# Side-chain replacements in a minibinder against a DUF4352 domain-containing protein

A tryptophan in a short helix, with its broad aromatic ring, is the most distinctive residue of this site on the target, a DUF4352 domain-containing protein.

Target sequence: MTVTASPPNAGADAADTPPAPDAATTSYDGQALPLGTEATVEDEFSITALKFEPSVTVTYEDQEFLGLKAGQQWARIQAKICALSVPVEASWVGWEASTADGIAFQTPDSSFTDPFPRPLFPDGLNTVPPGQCRQGWVYLGIDKGAAADKLTYTAIGATPITWQVS

Starting sequence of the 82-residue minibinder: RRKPKERLGGMTFKEILEKIKKVFKDNGVEIEDDDIEIKAAFYKDKQILLHRFEGGAFMLSDDKDVDKLAKKLLKQYKIKRR

In silico complex, binder last:
Amino acid sequence: MTVTASPPNAGADAADTPPAPDAATTSYDGQALPLGTEATVEDEFSITALKFEPSVTVTYEDQEFLGLKAGQQWARIQAKICALSVPVEASWVGWEASTADGIAFQTPDSSFTDPFPRPLFPDGLNTVPPGQCRQGWVYLGIDKGAAADKLTYTAIGATPITWQVS
Amino acid sequence: RRKPKERLGGMTFKEILEKIKKVFKDNGVEIEDDDIEIKAAFYKDKQILLHRFEGGAFMLSDDKDVDKLAKKLLKQYKIKRR
Repeated sequence: MTVTASPPNAGADAADTPPAPDAATTSYDGQALPLGTEATVEDEFSITALKFEPSVTVTYEDQEFLGLKAGQQWARIQAKICALSVPVEASWVGWEASTADGIAFQTPDSSFTDPFPRPLFPDGLNTVPPGQCRQGWVYLGIDKGAAADKLTYTAIGATPITWQVS
Repeated sequence: RRKPKERLGGMTFKEILEKIKKVFKDNGVEIEDDDIEIKAAFYKDKQILLHRFEGGAFMLSDDKDVDKLAKKLLKQYKIKRR
């Protein structure tokens, strides 16, 4: 499984900075990437954790039905996936957030996403056609007072990729 | 990439669908096979089942949880019909 990472400064905040020669992709070594770093998997797709918001209001009468456990609050990850050479499946299920001491929080097992603020990262059986991207929010419950340190995406059948929150 | 099998644990996809349909039928609701899309995949060394029903998607990682899943799907069905 080959994963490469690209620098995060390809975006609207880019200045007239000369291209860095080391901005080319490098082999992923398992270390947490800077937030916003695009990771390319097997030349098949790319995945990026762009932003983390530790506290988000989700208005709905039955929070447990949405998958929020007692003592938790909603957090969200802004993520982008791009299919390159093949169609790629995307889902919330691949995402987690974890604390510095290794406590991990998963996305909910519920598929009722109507109450979650948009736009949404693909939340189920979604295939992204080659040459297209999808960007949006992934929601997960985290323990109140927890400080997320890392965000991890595991593509189905692939090696986990981790970003540093801060 | 590992290719997923047409089953989860000791149950085939057809058996899983039939159990879900039975829970619905026992509660007075008939659904068809094509009302539920099912796809198997690997996640963290486990084969899981991803499915789509009534505009949402569910994950099933253990065939012992099929009844719990069916109850969640039935609740979602009733919400969407209200």

Every structure and binding outcome here is computed, and none has been measured. The starting design, which has no reliably predicted pose on the target, is the first running best. All replacements are in the binder.

## 1. p.Leu50Trp/p.Gly56Ala

The pair p.Leu50Trp/p.Gly56Ala is expected to strengthen the complex greatly. A defined pose appears, with Trp50 in binder strand 2 lying against target Val93, Asp109, Ser110, Gly124 and Leu125, and Ala56 in strand 3 meeting target Phe112. The indole may bury more surface, and alanine may steady a strand that glycine leaves flexible. Both carry forward in the new running best.

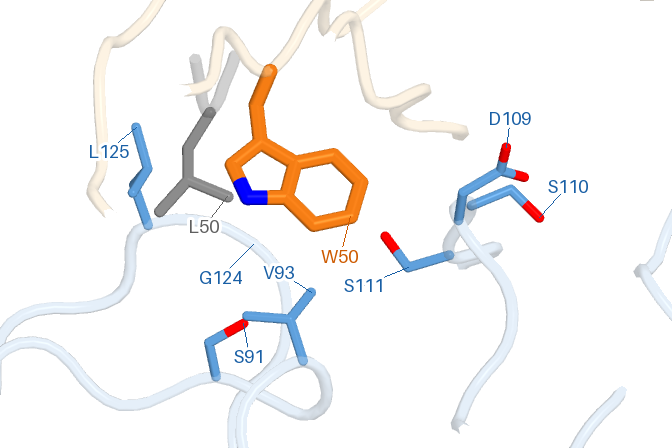
Close-up of p.Leu50Trp, with the old side chain gray, the new one orange, and target residues including Val93, Asp109 and Leu125 blue. Each close-up shows one of several predicted models, with close polar atoms joined by dashes; some don't hold up in repeat predictions, and the text doesn't count them.

## 2. p.Asp34Ser/p.His51Phe

In the p.Asp34Ser/p.His51Phe variant, predicted recognition of the target is far poorer than in the running best. Neither loop position 34 nor strand 2 position 51 holds a lasting target contact, before or after. Binder Lys44 gains target Thr154 and binder Trp50 loses target Asp109, which hardly explains the drop. Neither replacement is kept.

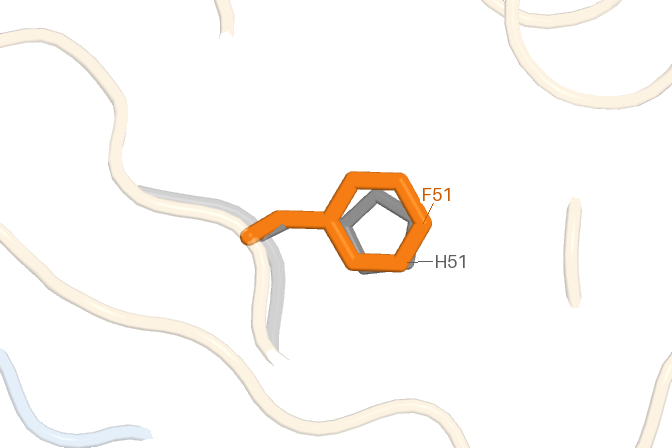
The p.His51Phe replacement, with no target residue near enough to draw.

## 3. p.Arg52Met/p.Ile79Ala

With p.Arg52Met/p.Ile79Ala applied, modelled binding is sharply reduced. In strand 2, Arg52 grazes target Asp123, Leu125 and Asn126, whereas Met52 rests on Leu125 alone. In helix 2, Ala79 gives up isoleucine's hold on target Phe65 and only brushes Tyr60. The salt bridge from binder Arg82 to target Glu61 also goes. Lost charge and lost hydrophobic cover may both contribute, and the running best stands.

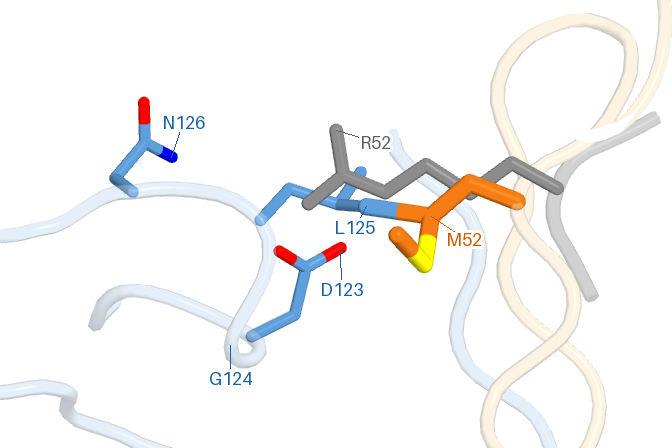
The p.Arg52Met replacement beside target Asp123, Leu125 and Asn126.

## 4. p.Trp50Phe/p.Ala57Tyr

Swapping in p.Trp50Phe/p.Ala57Tyr is predicted to leave a weaker binder. Phe50 reaches target Trp92 but releases Asp109 and Ser110. In strand 3, Tyr57 keeps the backbone hydrogen bond to target Ser111, leans on Trp92 and Leu125, and hydrogen-bonds to Asp123. Elsewhere, binder Asp45 loses its bond to the backbone of target Gly157. The added contacts apparently do not repay the losses, and the pair is dropped.

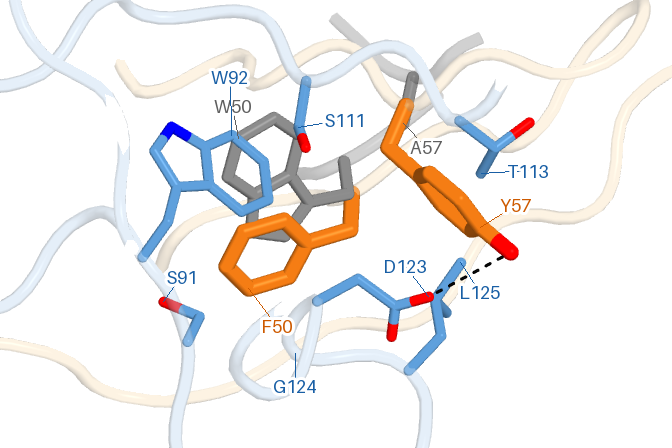
The p.Trp50Phe/p.Ala57Tyr pair among target Trp92, Ser111, Asp123 and Leu125.

## 5. p.Lys72Asp/p.Gln76Glu

If we introduce p.Lys72Asp/p.Gln76Glu, we see far looser predicted binding and no dependable pose. In the running best, helix 2 uses Lys72 for a salt bridge to target Asp109 and Gln76 to touch target Phe65. The new carboxylates are probably repelled by this acidic surface. Neither is retained.

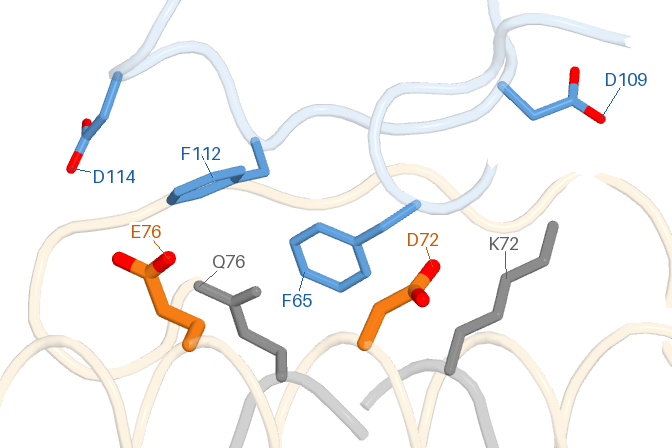
The p.Lys72Asp/p.Gln76Glu pair with target Phe65, Asp109, Phe112 and Asp114.

## 6. p.Tyr43Asn/p.His51Phe

The p.Tyr43Asn/p.His51Phe variant is computed to engage the target about as strongly as the running best, which stays. In strand 1, Asn43 touches target Val93 as tyrosine does, and Phe51 merely skims target Leu125. Among other shifts, binder Arg52 gains a salt bridge to target Asp123 while binder Trp50 loses target Asp109. Tolerance of Phe51 here casts suspicion on p.Asp34Ser in variant 2.

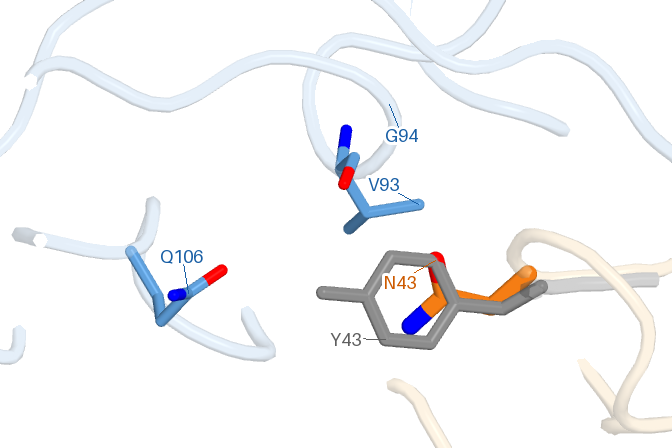
The p.Tyr43Asn replacement near target Val93, Gly94 and Gln106.

## 7. p.Tyr43Ile/p.Ala57Leu

Note that p.Tyr43Ile/p.Ala57Leu is expected to weaken the complex greatly. Position 43 exchanges target Val93 for Ile156, and Leu57 presses on target Trp92 while keeping the backbone bond to Ser111. Binder Trp50 also meets Trp92 but loses target Asp109 and Gly124, suggesting that bulk at 57 rearranges its neighbours. The variant is set aside.

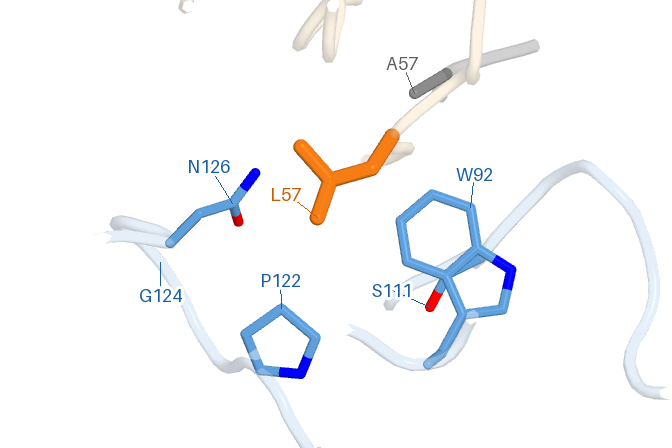
The p.Ala57Leu replacement with target Trp92, Ser111 and Gly124.

## 8. p.Arg52Glu/p.Ala56Leu

In the p.Arg52Glu/p.Ala56Leu variant, computed recognition is much poorer than in the running best. Glu52 brings negative charge near target Asp123 and only grazes Gly124 and Asn126, while Leu56 spreads over target Ser110 as well as Phe112. The pose shifts, parting binder Lys39 from target Leu125 and binder Phe42 from target Ile156. Repulsion or crowding could be responsible, and neither replacement carries forward.

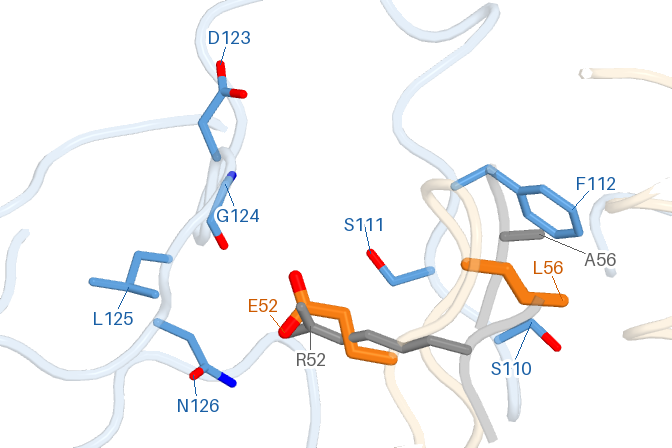
The p.Arg52Glu/p.Ala56Leu pair with target Ser110, Phe112, Asp123 and Asn126.

## 9. p.Trp50Leu/p.Lys78Arg

With p.Trp50Leu/p.Lys78Arg applied, predicted binding is enhanced, and this becomes the running best. The restored Leu50 fits against target Trp92, Gly124 and Leu125, giving up Val93, Asp109 and Ser110. Position 78 in helix 2 has no persistent target contact with either side chain. Binder Arg52 now forms a salt bridge to target Asp123, and binder Lys39 and Lys44 reach target Glu89 and Thr154, although binder Lys72 loses its bridge to Asp109.

The smaller leucine may let the sheet seat better. Since Trp50 proves dispensable, Ala56 looks like the useful part of variant 1, though Arg78 prevents a clean comparison.

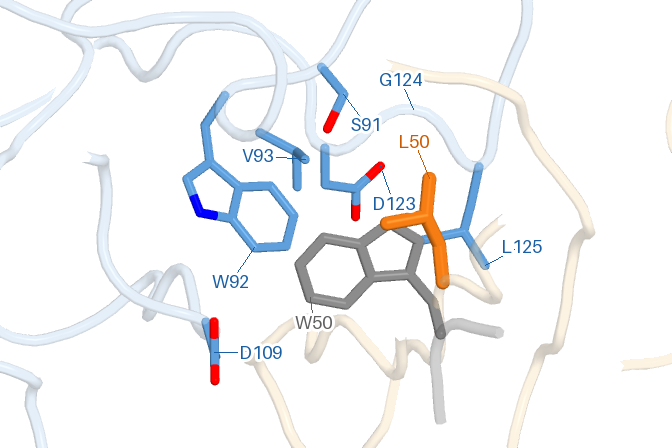
The p.Trp50Leu replacement among target Trp92, Val93, Gly124 and Leu125.

## 10. p.Leu50Ala/p.Ala56Asn

Swapping in p.Leu50Ala/p.Ala56Asn is predicted to leave a far weaker binder, without a settled pose. Ala50 is probably too short to cover target Trp92 and Leu125, and Asn56 puts a polar amide where a methyl group meets target Phe112. The running best is unchanged.

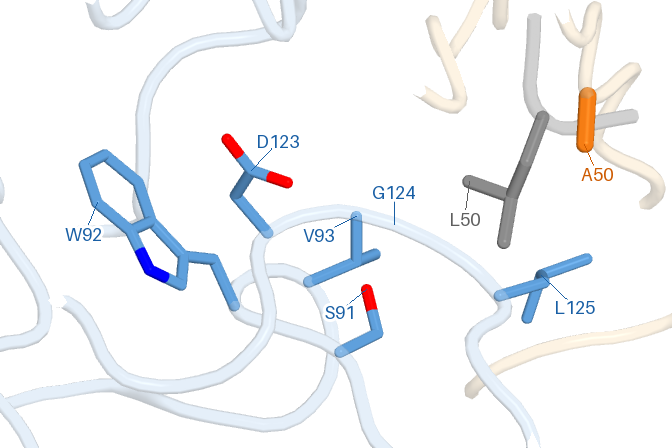
The p.Leu50Ala replacement facing target Trp92, Gly124 and Leu125.

## 11. p.Phe42Arg/p.Phe58His

If we introduce p.Phe42Arg/p.Phe58His, we see roughly steady modelled binding. In strand 1, Arg42 still lies against target Ile156, plausibly through its aliphatic stem. In strand 3, His58 preserves phenylalanine's contacts with target Ser110 and Phe112 and adds a hydrogen bond to Ser110. Both positions seem to accept polarity when packing survives, but the pair is not adopted.

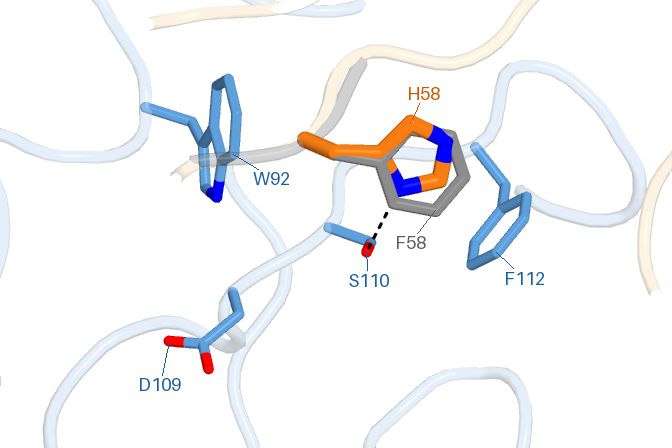
The p.Phe58His replacement beside target Ser110 and Phe112.

## 12. p.Glu37Arg/p.Ala57Leu

The p.Glu37Arg/p.Ala57Leu variant is predicted to engage the target far less strongly than the running best, and cannot be placed reliably. Glu37 in strand 1 only brushes target Leu125, but Ala57 now sits against target Trp92 and Asp123 while bonding to the Ser111 backbone. This second setback involving Leu57 suggests limited room, although the charge reversal at 37 may contribute. Both are discarded.

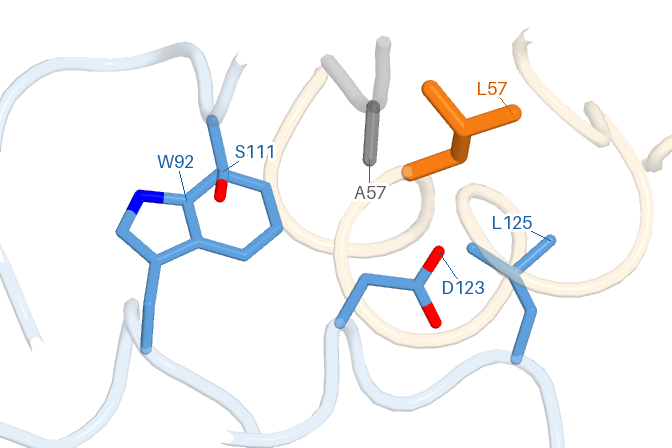
The p.Ala57Leu replacement, overlaid on the earlier design's pose, with target Trp92, Ser111 and Asp123.

## 13. p.Lys39Met/p.Arg52Met

The pair p.Lys39Met/p.Arg52Met is expected to weaken the complex severely, leaving no trustworthy pose. Lys39 in strand 1 and Arg52 both flank target Leu125, forming salt bridges to target Glu89 and Asp123 respectively. Methionine can mimic their nonpolar stems but not their charged tips, so the lost bridges are a likely cause. The running best keeps both basic residues.

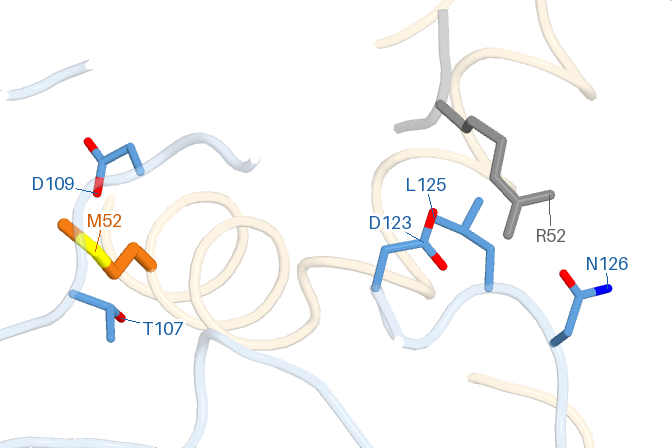
The p.Arg52Met replacement, laid onto the earlier design's pose, near target Asp123, Leu125 and Asn126.

## 14. p.Leu50Asn/p.Gly55Trp

In the p.Leu50Asn/p.Gly55Trp variant, predicted recognition is far poorer, and no clear pose emerges. Asn50 brings a polar group to the hydrophobic patch at target Trp92 and Leu125. Gly55, in a binder loop, hydrogen-bonds through its backbone to target Thr113, a close approach that tryptophan may obstruct. Neither replacement is kept.

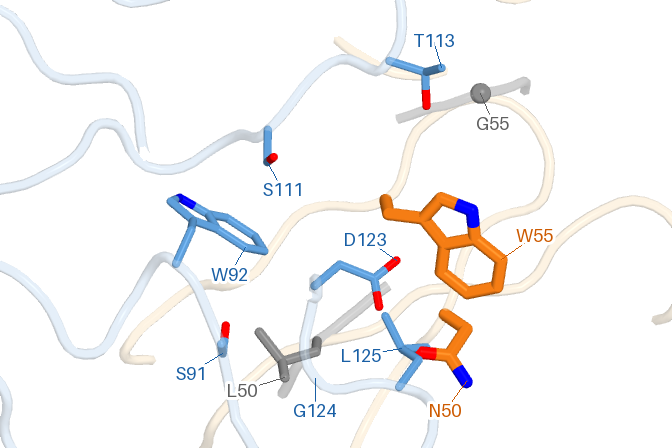
The p.Leu50Asn/p.Gly55Trp pair, overlaid on the earlier design's pose, with target Trp92, Thr113 and Leu125.

## 15. p.Leu50Glu/p.Ile79Thr

With p.Leu50Glu/p.Ile79Thr applied, computed binding is greatly reduced and the pose becomes uncertain. Glu50 would probably bury a charge against target Trp92, close to Asp123, while Thr79 offers target Phe65 less nonpolar surface than isoleucine. The running best stands.

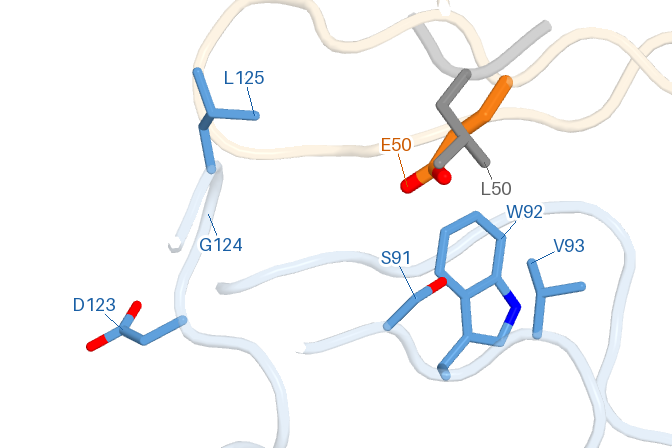
The p.Leu50Glu replacement among target Trp92, Asp123 and Leu125.

## 16. p.His51Phe/p.Met59Leu

Swapping in p.His51Phe/p.Met59Leu is predicted to leave about as good a binder. Either ring at 51 only skims target Leu125. In strand 3, Leu59 loses target Val93 but retains both packing and a backbone hydrogen bond with Asp109, which may be what matters most here. The pair is not carried forward.

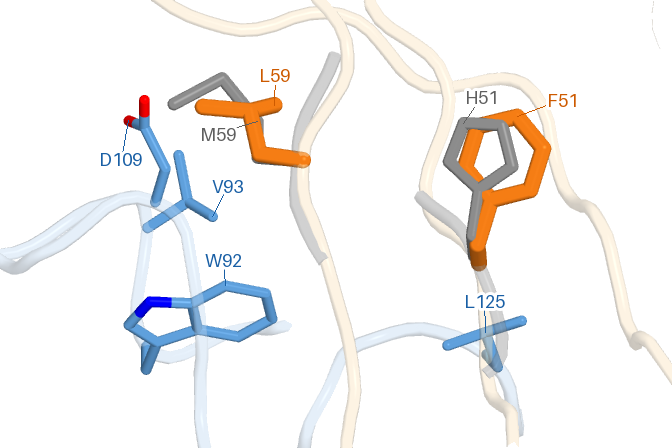
The p.His51Phe/p.Met59Leu pair with target Val93, Asp109 and Leu125.

## 17. p.Glu37Leu/p.Leu50Met

If we introduce p.Glu37Leu/p.Leu50Met, we see much looser predicted binding. Leu37 makes fuller contact with target Leu125 than glutamate does, and Met50 keeps target Trp92 and Leu125 while losing Gly124. These modest changes do not account for so large a decline. The variant is dropped.

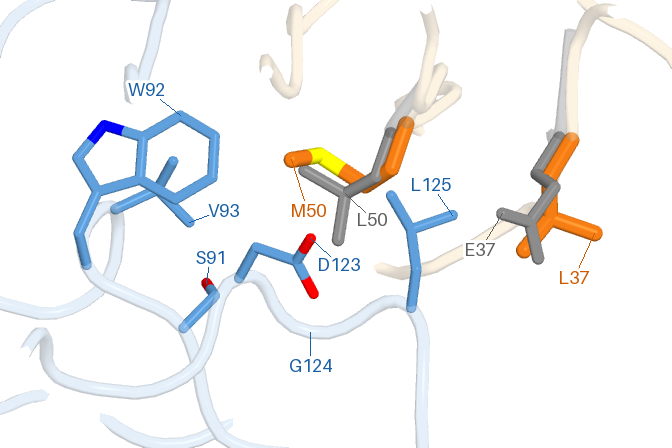
The p.Glu37Leu/p.Leu50Met pair near target Trp92, Gly124 and Leu125.

## 18. p.Met59Asn/p.Lys75Val

The p.Met59Asn/p.Lys75Val variant is modelled to engage the target far less strongly than the running best, with no convincing pose. Asparagine is a poorer strand former than methionine and may disturb the pairing with target Asp109. In helix 2, Val75 cannot replace lysine's salt bridge to target Asp62 and may not reach Phe65. Neither is retained.

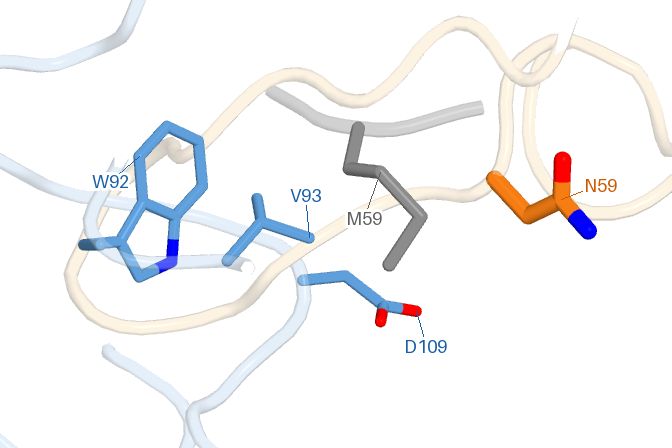
The p.Met59Asn replacement, laid onto the earlier design's pose, beside target Trp92, Val93 and Asp109.

## What the target wants from a binder

The overall best is variant 9, which differs from the start by p.Gly56Ala/p.Lys78Arg. It has a confidently modelled interface and far better predicted binding than the start.

Final sequence: RRKPKERLGGMTFKEILEKIKKVFKDNGVEIEDDDIEIKAAFYKDKQILLHRFEGAAFMLSDDKDVDKLAKKLLKQYRIKRR

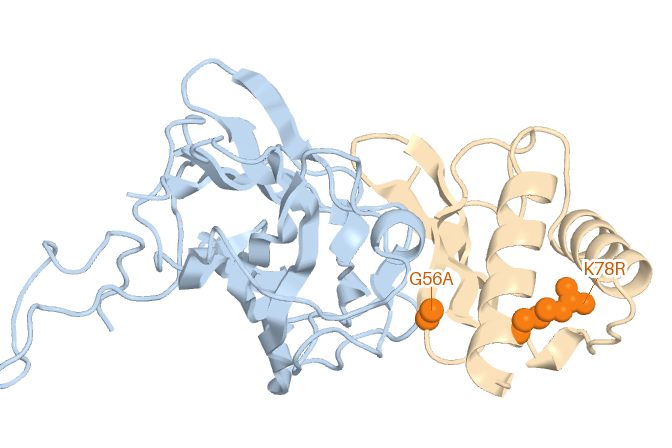
The whole final complex, with the target pale blue, the binder pale orange and side chains that differ from the start as orange spheres.

The predictions favor a binder edge that pairs backbone to backbone with the target, joining binder Gly55, Ala57 and Met59 to target Thr113, Ser111 and Asp109. Small residues suit positions 55 to 57, with Ala56 offering a methyl group to target Phe112. Position 58 accepts phenylalanine or histidine, and 59 methionine or leucine. On the neighbouring strand, leucine at 50 appears the best fit for target Trp92 and Leu125.

Around this core, they favor basic side chains facing the target's acids: binder Lys39, Arg52, Lys75, Lys80 and Arg82 meet target Glu89, Asp123, Asp62, Asp114 and Glu61, respectively. Binder Ile79 supplies hydrophobic cover for target Phe65, while binder positions 42 and 51 seem more forgiving.

Because the replacements come in pairs, each single-position preference is an inference. Taken together, the predictions favor avoiding bulk at 55 to 57, small or polar residues at 50 and 79, new acids on the contact face of helix 2, and loss of positive charge at 39, 52 and 75.